The target is a 5-oxoprolinase subunit B family protein from Pseudomonadota, and the binder is a nanobody. Residues are numbered sequentially along each chain as shown.

Target sequence: ICIRDRGKTIEIPVDYGGEYATDLPALCDLSGLSDREVVRIHHEATYRVFALGSAPGFGYLHGLDPRIYMPRKTVPSLKIPKGCVTIGGMQTGVAMLTGPNGWNSIGFATLEMFDPTLPSPAMMAPGDTVRFLPARIEL

Starting nanobody, the first template: QVQLVESGGGLVQAEGSLRLSCLVSGDTINPLYIGWYRQAPGKQREFVARILIFGILEYADSVRGRFTISKDNSKKTLYLQMGSLQPEDTAVYYCRLANTRPYWGQGTQVTVSS

Folding the sequences together gives this model.
């Protein structure tokens, strides 16, 4: 038996909905799904870190269910807070910097995913498995 | 822009069959999905069936096994073959396409008599 991937599994607690889920209504309209269905689909999937982005600790996560794909905004939001759980096209991720961002926010992750005081500051590495755990659902 | 025009609705007896068509015009290269929704009098619009990106098919539980969704890209037409129709299937049927935003057709009435 060939074992080709030994990345670690990262579980990220997420507050879905609420004040940070500014794009959840638009995703519901686009997908034709209820907010509960969107949240369920997002957190039940298993994701893989495909690559790291330029922001410290940001990972491009693959494995998003096609039912909830959502294109990046053509006019980016002026300020998406660090910690927002987002969807951009066929990918999902957690924003690592507060600032202009075209990804679509559906929740908020409080877990620190970059700590420069550690020997390995970024939590995510390519090949890691990521699961989102619904810590709170406020719809 | 995208326009969707449904046709093929009508009156049919219970246990009968009907085929709906949805003609798509405008730029629709690689939509996120195209599908059918329906709205019965006094009820919320509900999902029926759709073809997702990459050809993935999805059906509501209430129609699985009785309805078949398909498309003919050369004719830019989406179809819904409806079999074993029941009075509960009576509704206005809408075609929906999503790319960066959702688009709706005007709907076609399906009435199933007992």
């Amino acid at each position: 038996i060939c074992i080709r991937d030994r990345g670690k599994t990262i579980e990220i607690p997420v507050d879905y909905g609420g004040e940070y889920a500014t794009d959840l209504p638009a995703l519901c309209d686009l997908s034709g799904l209820s907010d509960r269905e969107v949240v369920r689909i997002h957190h039940e999937a298993t994701y893989r870190v495909f690559a790291l982005g330029s922001a410290p600790g940001f990972g491009y996560l693959h494995g998003l269910d096609p039912r909830i794909y959502m294109p990046r905004k053509t006019v980016p939001s002026l300020k998406i807070p660090k910690g927002c759980v987002t969807i951009g096209g066929m990918q999902t991720g957690v924003a690592m910097l507060t600032g202009p961002n075209g990804w679509n926010s559906i929740g908020f992750a409080t877990l620190e995913m970059f700590d420069p005081t550690l020997p390995s500051p970024a939590m995510m590495a390519p090949g890691d498995t990521v699961r989102f755990l619904p810590a709170r659902i406020e719809l | 822009q995208v326009q969707l025009v449904e046709s093929g609705g009508g009156l049919v007896q219970a246990e009968g069959s009907l085929r709906l068509s949805c003609l798509v015009s405008g730029d629709t290269i690689n939509p996120l999905y195209i599908g059918w929704y329906r709205q019965a009098p006094g009820k919320q619009r509900e999902f029926v069936a759709r073809i997702l990106i990459f050809g993935i098919l999805e059906y509501a539980d209430s129609v699985r096994g009785r309805f078949t969704i398909s498309k003919d890209n050369s004719k830019k037409t989406l179809y819904l073959q409806m079999g074993s129709l029941q009075p509960e299937d009576t509704a206005v049927y809408y075609c929906r396409l999503a790319n960066t935003r959702p688009y709706w057709g005007q709907g076609t009435q399906v009435t199933v008599s007992s």

Everything reported below, structures and outcomes alike, is computed by a model; nothing here has been measured at the bench.

### Trial 1: Leu32→Met

The mutation is at position 32 in CDR1 of the binder. Predicted affinity class for Leu32→Met: compromised, and by a wide margin. The template stays as it is.

In the template, Leu32 sits against the target's Leu30, on a helix, and Tyr69, in a loop. With Met32 the model doesn't settle on a reliable pose, so there are no new contacts to compare. Met is also hydrophobic, so polarity isn't the obvious problem. My inference is that the longer, differently shaped side chain fits this spot less well.

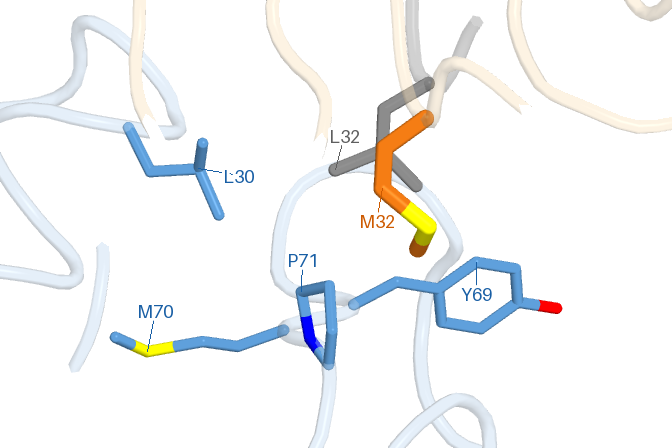
Close-up of Leu32→Met, with the old side chain in gray, the new one in orange, and the target's Leu30, Tyr69, Met70 and Pro71 in blue. The close-ups each come from a single predicted structure, whose polar contacts are dashed; the description keeps to bonds found in a majority of the models.

### Trial 2: Leu32→Gln/Leu52→Phe

Two mutations go in together, one in CDR1 and one in CDR2. Leu32→Gln/Leu52→Phe appears, in the prediction, to impair binding to the target severely. The template is kept.

Leu32 has the same job as before, against target Leu30 and Tyr69, while binder Leu52 rests on target Arg67. Neither new side chain gets a trustworthy placement. Gln is polar where Leu is greasy, so it is probably a poorer partner for target Leu30. Phe52 is bulkier than Leu, and nothing here separates its effect from that of Gln32.

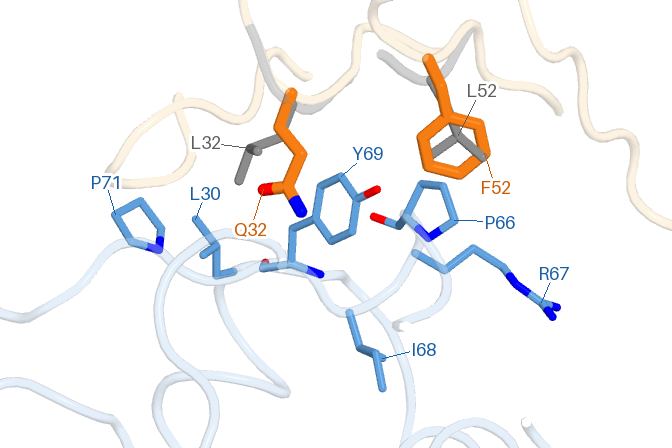
Close-up of Leu32→Gln/Leu52→Phe, the variant laid onto the earlier design's pose, with the target's Leu30, Pro66, Arg67, Ile68, Tyr69 and Pro71.

### Trial 3: Ile56→Leu/Glu58→Asp

Both mutations are in CDR2. The Ile56→Leu/Glu58→Asp variant, set against the template, is predicted to be a weaker binder of the target, so it isn't carried forward.

In the template, Ile56 only grazes the target's Pro66. Glu58 does more: it lies along target Arg67 and forms a salt bridge with it. The variant has no dependable pose to show what replaces these contacts. Both swaps are chemically mild, since Leu is an isomer of Ile and Asp keeps the negative charge on a shorter side chain. The contacts don't explain the drop, and the pair can't be split.

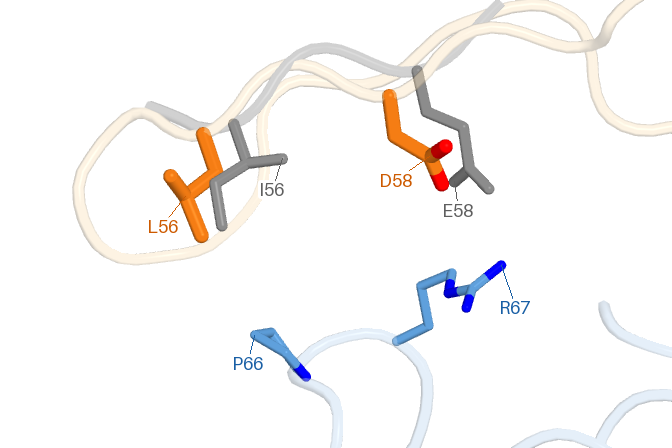
Close-up of Ile56→Leu/Glu58→Asp, with the target's Pro66 and Arg67.

### Trial 4: Tyr33→Phe/Pro102→Asn

This variant changes CDR1 and CDR3 at once. Predicted affinity class for Tyr33→Phe/Pro102→Asn: compromised, again by a lot. The template is unchanged.

Tyr33 uses its side chain to hydrogen-bond to the backbone of target Leu30, and it also touches target Ser31. Pro102 sits against the target's Asp29. The model can't place the new residues with confidence. Phe keeps the aromatic ring but has no hydroxyl, so it can't make that hydrogen bond, which may be part of the loss. Asn102 could be just as responsible.

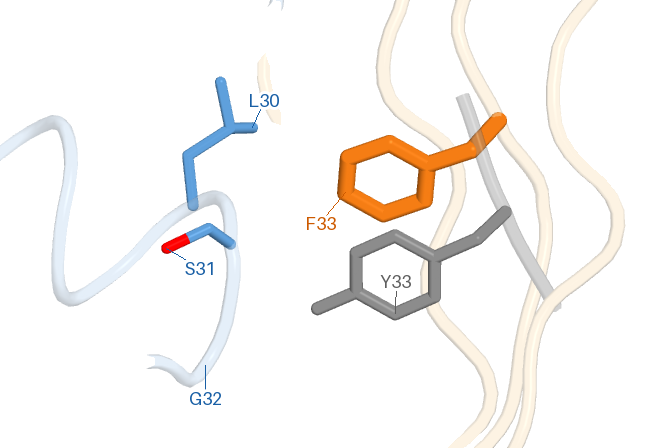
Close-up of Tyr33→Phe, with the target's Leu30, Ser31 and Gly32.

### Trial 5: Tyr33→Leu

Here position 33 in CDR1 changes alone. By the model's estimate, Tyr33→Leu appears to impair binding to the target strongly, and the template stays put.

The contacts at stake are the same: the side-chain hydrogen bond to the backbone of target Leu30 and the packing on Ser31. No firm pose comes back for Leu33. Leu is nonpolar and has neither the ring nor the hydroxyl. Losing both is a plausible reason for the fall in this template, though the contacts can't confirm it.

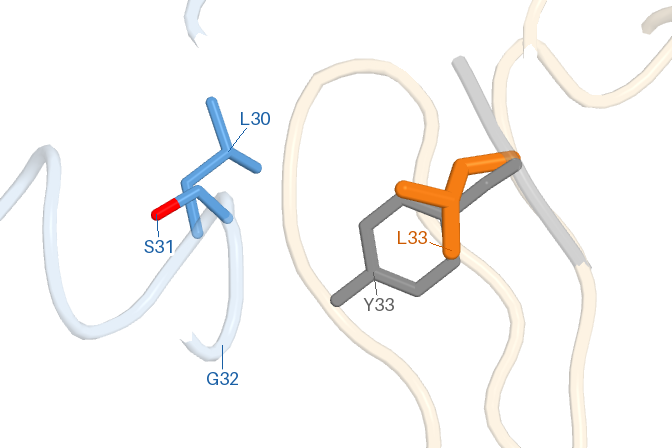
Close-up of Tyr33→Leu, the variant laid onto the earlier design's pose, with the target's Leu30, Ser31 and Gly32.

### Trial 6: Phe54→Tyr/Arg96→Lys

One mutation is in CDR2, the other in CDR3. The Phe54→Tyr/Arg96→Lys variant, set against the template, is predicted to be a much weaker binder of the target. It is dropped.

Phe54 covers the target's Met90. Arg96 works on target Asp29, with a side-chain hydrogen bond to its backbone and a salt bridge to its acid. The variant's interface isn't resolved well enough to read. Lys keeps the positive charge but is a different shape from Arg and has fewer hydrogen-bonding groups, so it may not hold Asp29 in the same way. Phe54→Tyr is a smaller change on paper, but this test can't clear it.

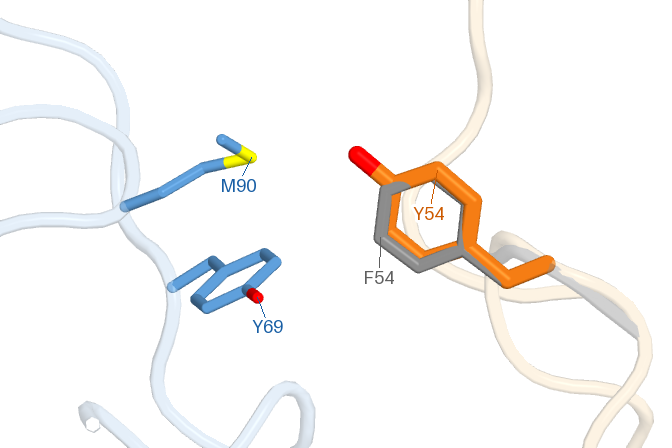
Close-up of Phe54→Tyr, the variant laid onto the earlier design's pose, with the target's Tyr69 and Met90.

### Trial 7: Arg50→Asp

This is a single mutation in CDR2. Predicted affinity class for Arg50→Asp: compromised, with a large drop. The template carries on without it.

Arg50 reaches the target with its side chain and hydrogen-bonds to the backbone of Ser31, at the end of the helical stretch. With Asp50, the model no longer offers a pose worth trusting. Asp is much shorter and reverses the charge, so it most likely can't stand in for Arg here.

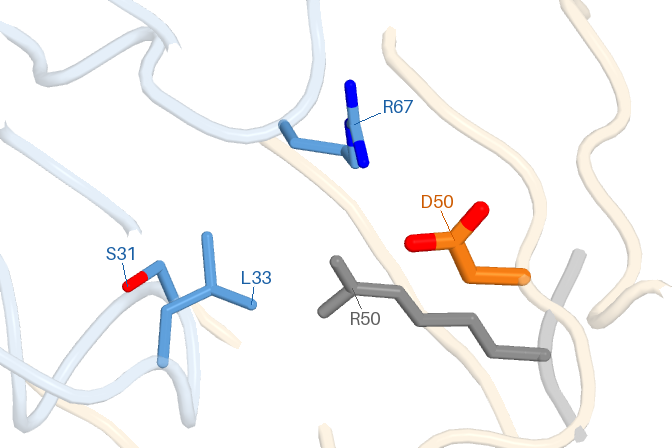
Close-up of Arg50→Asp, with the target's Ser31, Leu33 and Arg67.

### Trial 8: Glu58→Leu

Position 58 in CDR2 changes by itself this time. Glu58→Leu appears, as modelled, to impair binding to the target heavily. The template is retained.

Glu58 both touches target Arg67 and pairs with its charge. Leu58 has no confidently predicted contacts. Leu is close to Glu in size but carries no charge, so it can't form a salt bridge with Arg67. The lost charge pairing is the likeliest reason for the result.

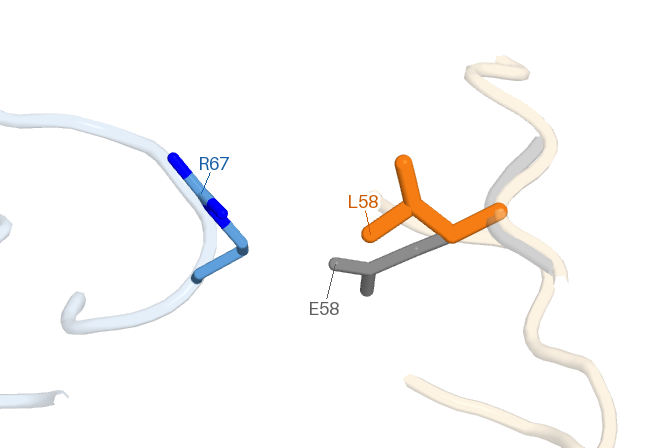
Close-up of Glu58→Leu, the variant laid onto the earlier design's pose, with the target's Arg67.

### Trial 9: Arg50→Gln/Pro102→Ile

The two mutations fall in CDR2 and CDR3. The Arg50→Gln/Pro102→Ile variant, set against the template, is predicted to be a far weaker binder of the target, and the template is kept.

Arg50 supplies the hydrogen bond to the backbone of target Ser31, and Pro102 packs against target Asp29. Both contacts become unreadable in the variant, because its pose is uncertain. Gln can still hydrogen-bond, but it is shorter than Arg and uncharged, so it may not reach as well. Ile102 is a second suspect that this trial doesn't isolate.

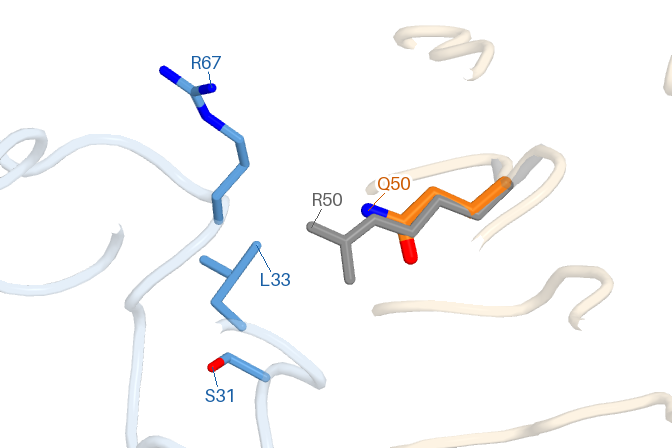
Close-up of Arg50→Gln, the variant laid onto the earlier design's pose, with the target's Ser31, Leu33 and Arg67.

### Trial 10: Ile29→Phe/Tyr33→Val

Both mutations are in CDR1. Predicted affinity class for Ile29→Phe/Tyr33→Val: improved. This variant becomes the new template.

Position 29 has no steady contact with the target before or after. Val33 gives up Tyr's hydrogen bond to the Leu30 backbone and its contact with Ser31, and instead packs on the target's Leu30. Elsewhere in the binder, Leu52 now also touches Pro66, and Ile53 picks up Met70 and Pro71. A nonpolar Val against Leu30 is a sensible match, but Leu33 was nonpolar too and lost in the earlier template. The contacts therefore don't say why this pair works, or how much Phe29 contributes.

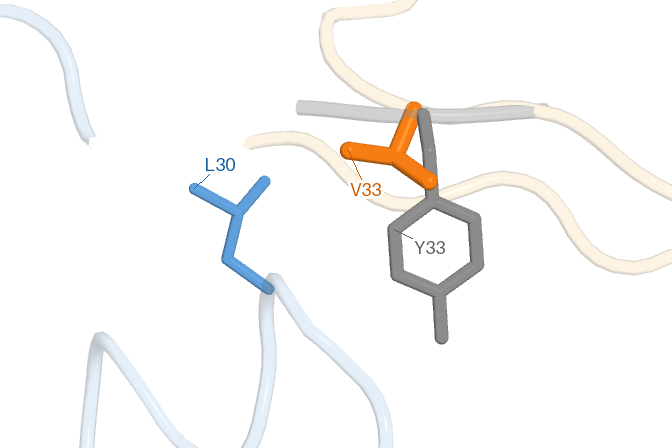
Close-up of Tyr33→Val, the old binder laid onto the new pose, with the target's Leu30.

### Trial 11: Ala98→Ser

The mutation is in CDR3, on the new template. Ala98→Ser appears to impair binding to the target, according to the prediction, so the template doesn't change.

Ala98 is a small side chain resting on target Leu30. Ser98 keeps that contact and adds a side-chain hydrogen bond to the backbone of target Asp29. On a contact list that looks like a gain, yet the variant ranks lower. One possible reason is that a polar hydroxyl is less at home beside Leu30, but the contacts themselves don't explain it.

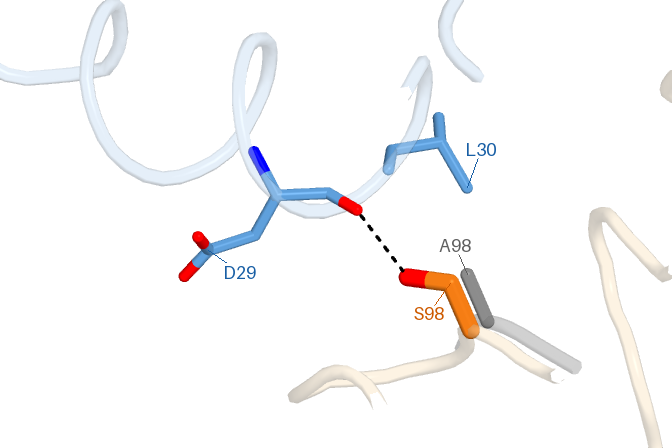
Close-up of Ala98→Ser, with the target's Asp29 and Leu30.

### Trial 12: Ile53→Met

This one is a single mutation in CDR2. The Ile53→Met variant, set against the template, is predicted to be a stronger binder of the target, and it takes over as the template.

Ile53 packs on target Tyr69, Met70 and Pro71, all in one loop. Met53 stays on Tyr69 and Pro71 but no longer has Met70 as a partner. That is one contact fewer, so the list doesn't account for the gain. Met is longer and more flexible than Ile, which may let it settle better on this loop.

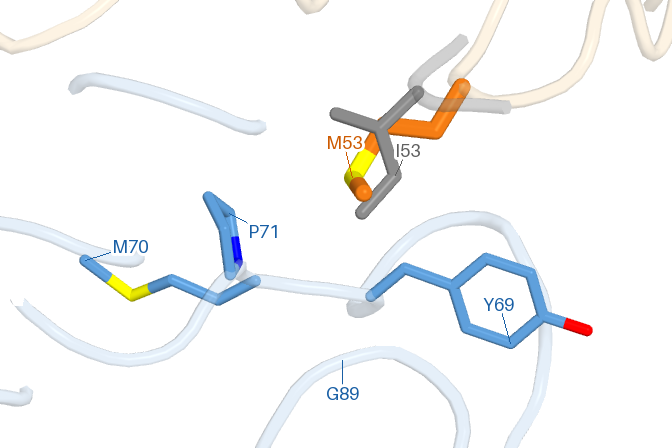
Close-up of Ile53→Met, with the target's Tyr69, Met70, Pro71 and Gly89.

### Trial 13: Leu32→Phe

Back to position 32 in CDR1. Predicted affinity class for Leu32→Phe: compromised, by a large margin. The template holds.

In the current template, Leu32 packs on the target's Leu30 and Pro71. The model has no settled pose for Phe32. Phe is nonpolar like Leu but bulkier, so a lack of room is a reasonable guess.

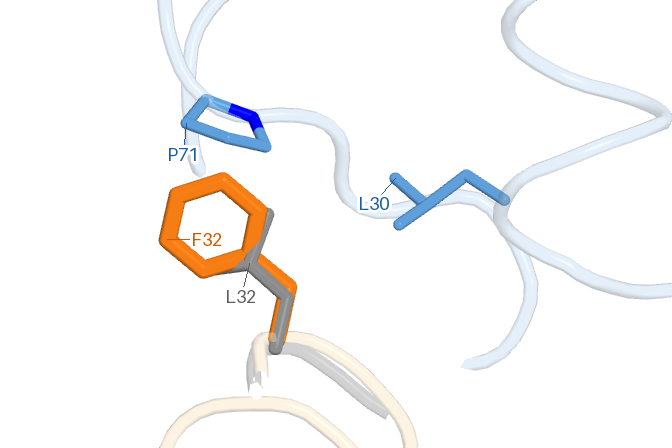
Close-up of Leu32→Phe, with the target's Leu30 and Pro71.

### Trial 14: Leu32→Ile/Leu52→Phe

CDR1 and CDR2 change together here. Leu32→Ile/Leu52→Phe appears, in the model, to impair binding to the target, and the template is kept.

This time the pose is readable, and it shifts. Ile32 keeps target Pro71 but loses Leu30. Phe52 stays on Arg67 and swaps Pro66 for Leu33. Binder Val33 slides from Leu30 to Ser31, Arg50 moves its hydrogen bond from the Ser31 backbone to that of Gly32, Met53 loses Pro71, and Phe54 gains Pro66. Two binder side chains leave target Leu30, which may be what costs the variant. Which mutation causes the shift is unknown.

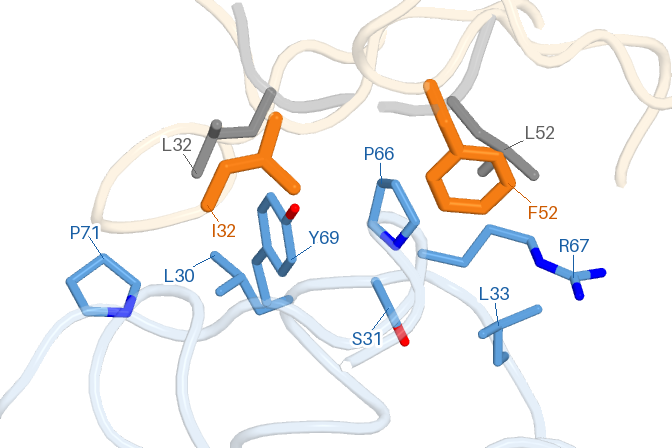
Close-up of Leu32→Ile/Leu52→Phe, the old binder laid onto the new pose, with the target's Leu30, Ser31, Leu33, Pro66, Arg67, Tyr69 and Pro71.

### Trial 15: Phe54→Tyr/Glu58→Asp

Both mutations are in CDR2, and each has appeared before with a different partner. The Phe54→Tyr/Glu58→Asp variant, set against the template, is predicted to be a stronger binder of the target. It becomes the template.

Tyr54 holds the same two target residues as Phe54 did, Tyr69 and Met90. Asp58 pulls back: Glu58 packed on Arg67, while the shorter Asp only just meets it. Tyr keeps the aromatic ring and Asp keeps the negative charge, so the main chemistry survives at both positions. That fits a tolerated change, but the contacts don't show where the improvement comes from.

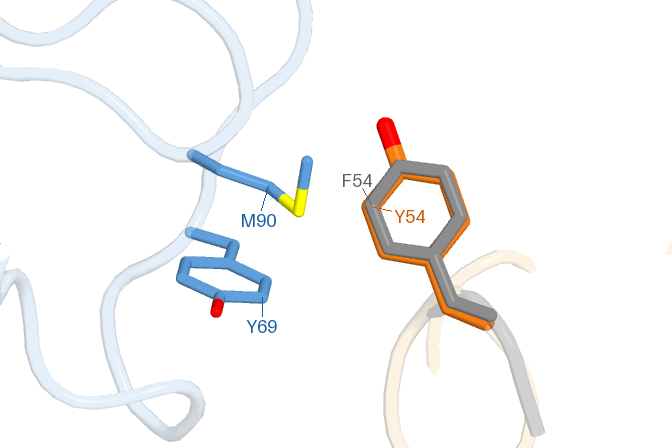
Close-up of Phe54→Tyr, with the target's Tyr69 and Met90.

### Trial 16: Val33→Pro

Position 33 in CDR1 changes alone. Predicted affinity class for Val33→Pro: compromised, and strongly so. The template stays.

Pro33 still packs on target Leu30, just as Val33 does. The visible difference is in CDR3, where binder Arg96 loses its side-chain hydrogen bond to the Leu30 backbone. That loss may be part of the penalty, even though the mutated residue keeps its own contact.

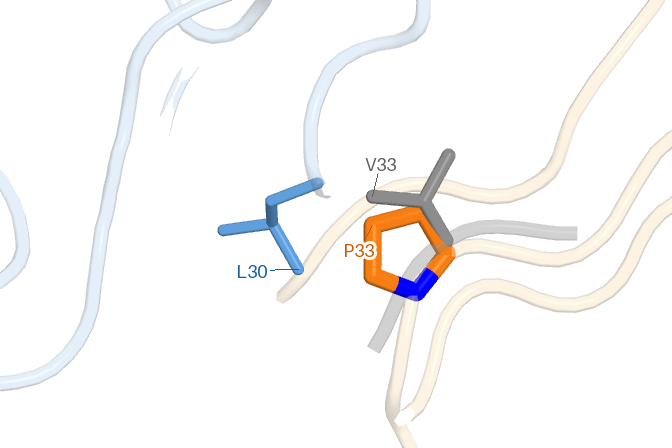
Close-up of Val33→Pro, with the target's Leu30.

### Trial 17: Asp58→Ser

The last mutation is in CDR2. Asp58→Ser appears, by prediction, to impair binding to the target, so the template stands.

Asp58 has only a light touch on target Arg67, and Ser58 has no steady contact at all. Ser is small and uncharged. The likely cost is the negative charge near Arg67, which seems to count even without close packing.

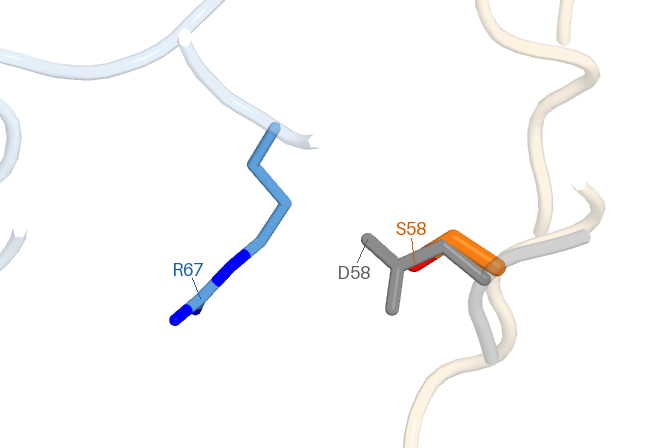
Close-up of Asp58→Ser, with the target's Arg67.

### Where the design ends up

The best design is the template from trial 15. It carries Ile29→Phe, Tyr33→Val, Ile53→Met, Phe54→Tyr and Glu58→Asp, and it is predicted to be a far stronger binder than the starting nanobody.

Final design: QVQLVESGGGLVQAEGSLRLSCLVSGDTFNPLVIGWYRQAPGKQREFVARILMYGILDYADSVRGRFTISKDNSKKTLYLQMGSLQPEDTAVYYCRLANTRPYWGQGTQVTVSS

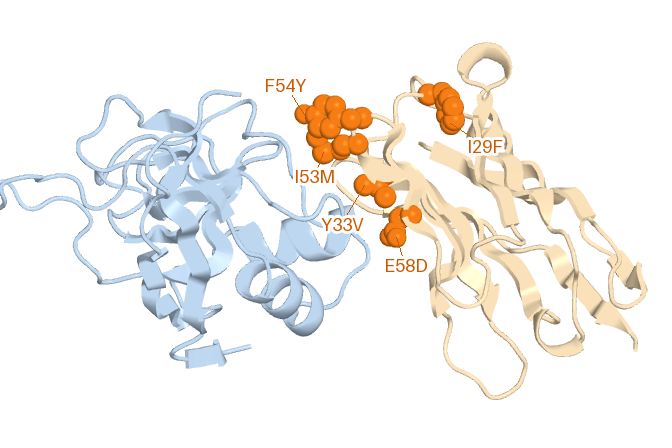
The whole final complex, with the target in pale blue, the binder in pale orange, and the side chains that differ from the start as orange spheres.

### What this target wants from a binder

The predictions favor a greasy CDR1 against target Leu30. Position 32 wants Leu: Met and Phe both fail alone, and Gln and Ile fail alongside Leu52→Phe. Position 33 favors Val, though it was only tested together with Phe29. Phe, Leu and Pro all do worse there, Phe in a pair.

In CDR2, keep Arg50 for its hydrogen bond to the Ser31 backbone. Asp fails there, and Gln fails in a pair. Met53 and an aromatic residue at 54 suit the loop around Tyr69, Pro71 and Met90. Position 58 needs a negative charge facing Arg67, since both Leu and Ser lose. Asp is acceptable in the final context, but its own contribution is unproven. Leu52 is best left alone, although Phe was never tested there by itself.

In CDR3, the safest course is to keep Arg96 near Asp29 and Leu30, a small nonpolar Ala98 on Leu30, and Pro102 on Asp29. The evidence for 96 and 102 comes only from paired mutations. Ala98→Ser also carries a general warning: an extra hydrogen bond in the model doesn't guarantee a better predicted binder.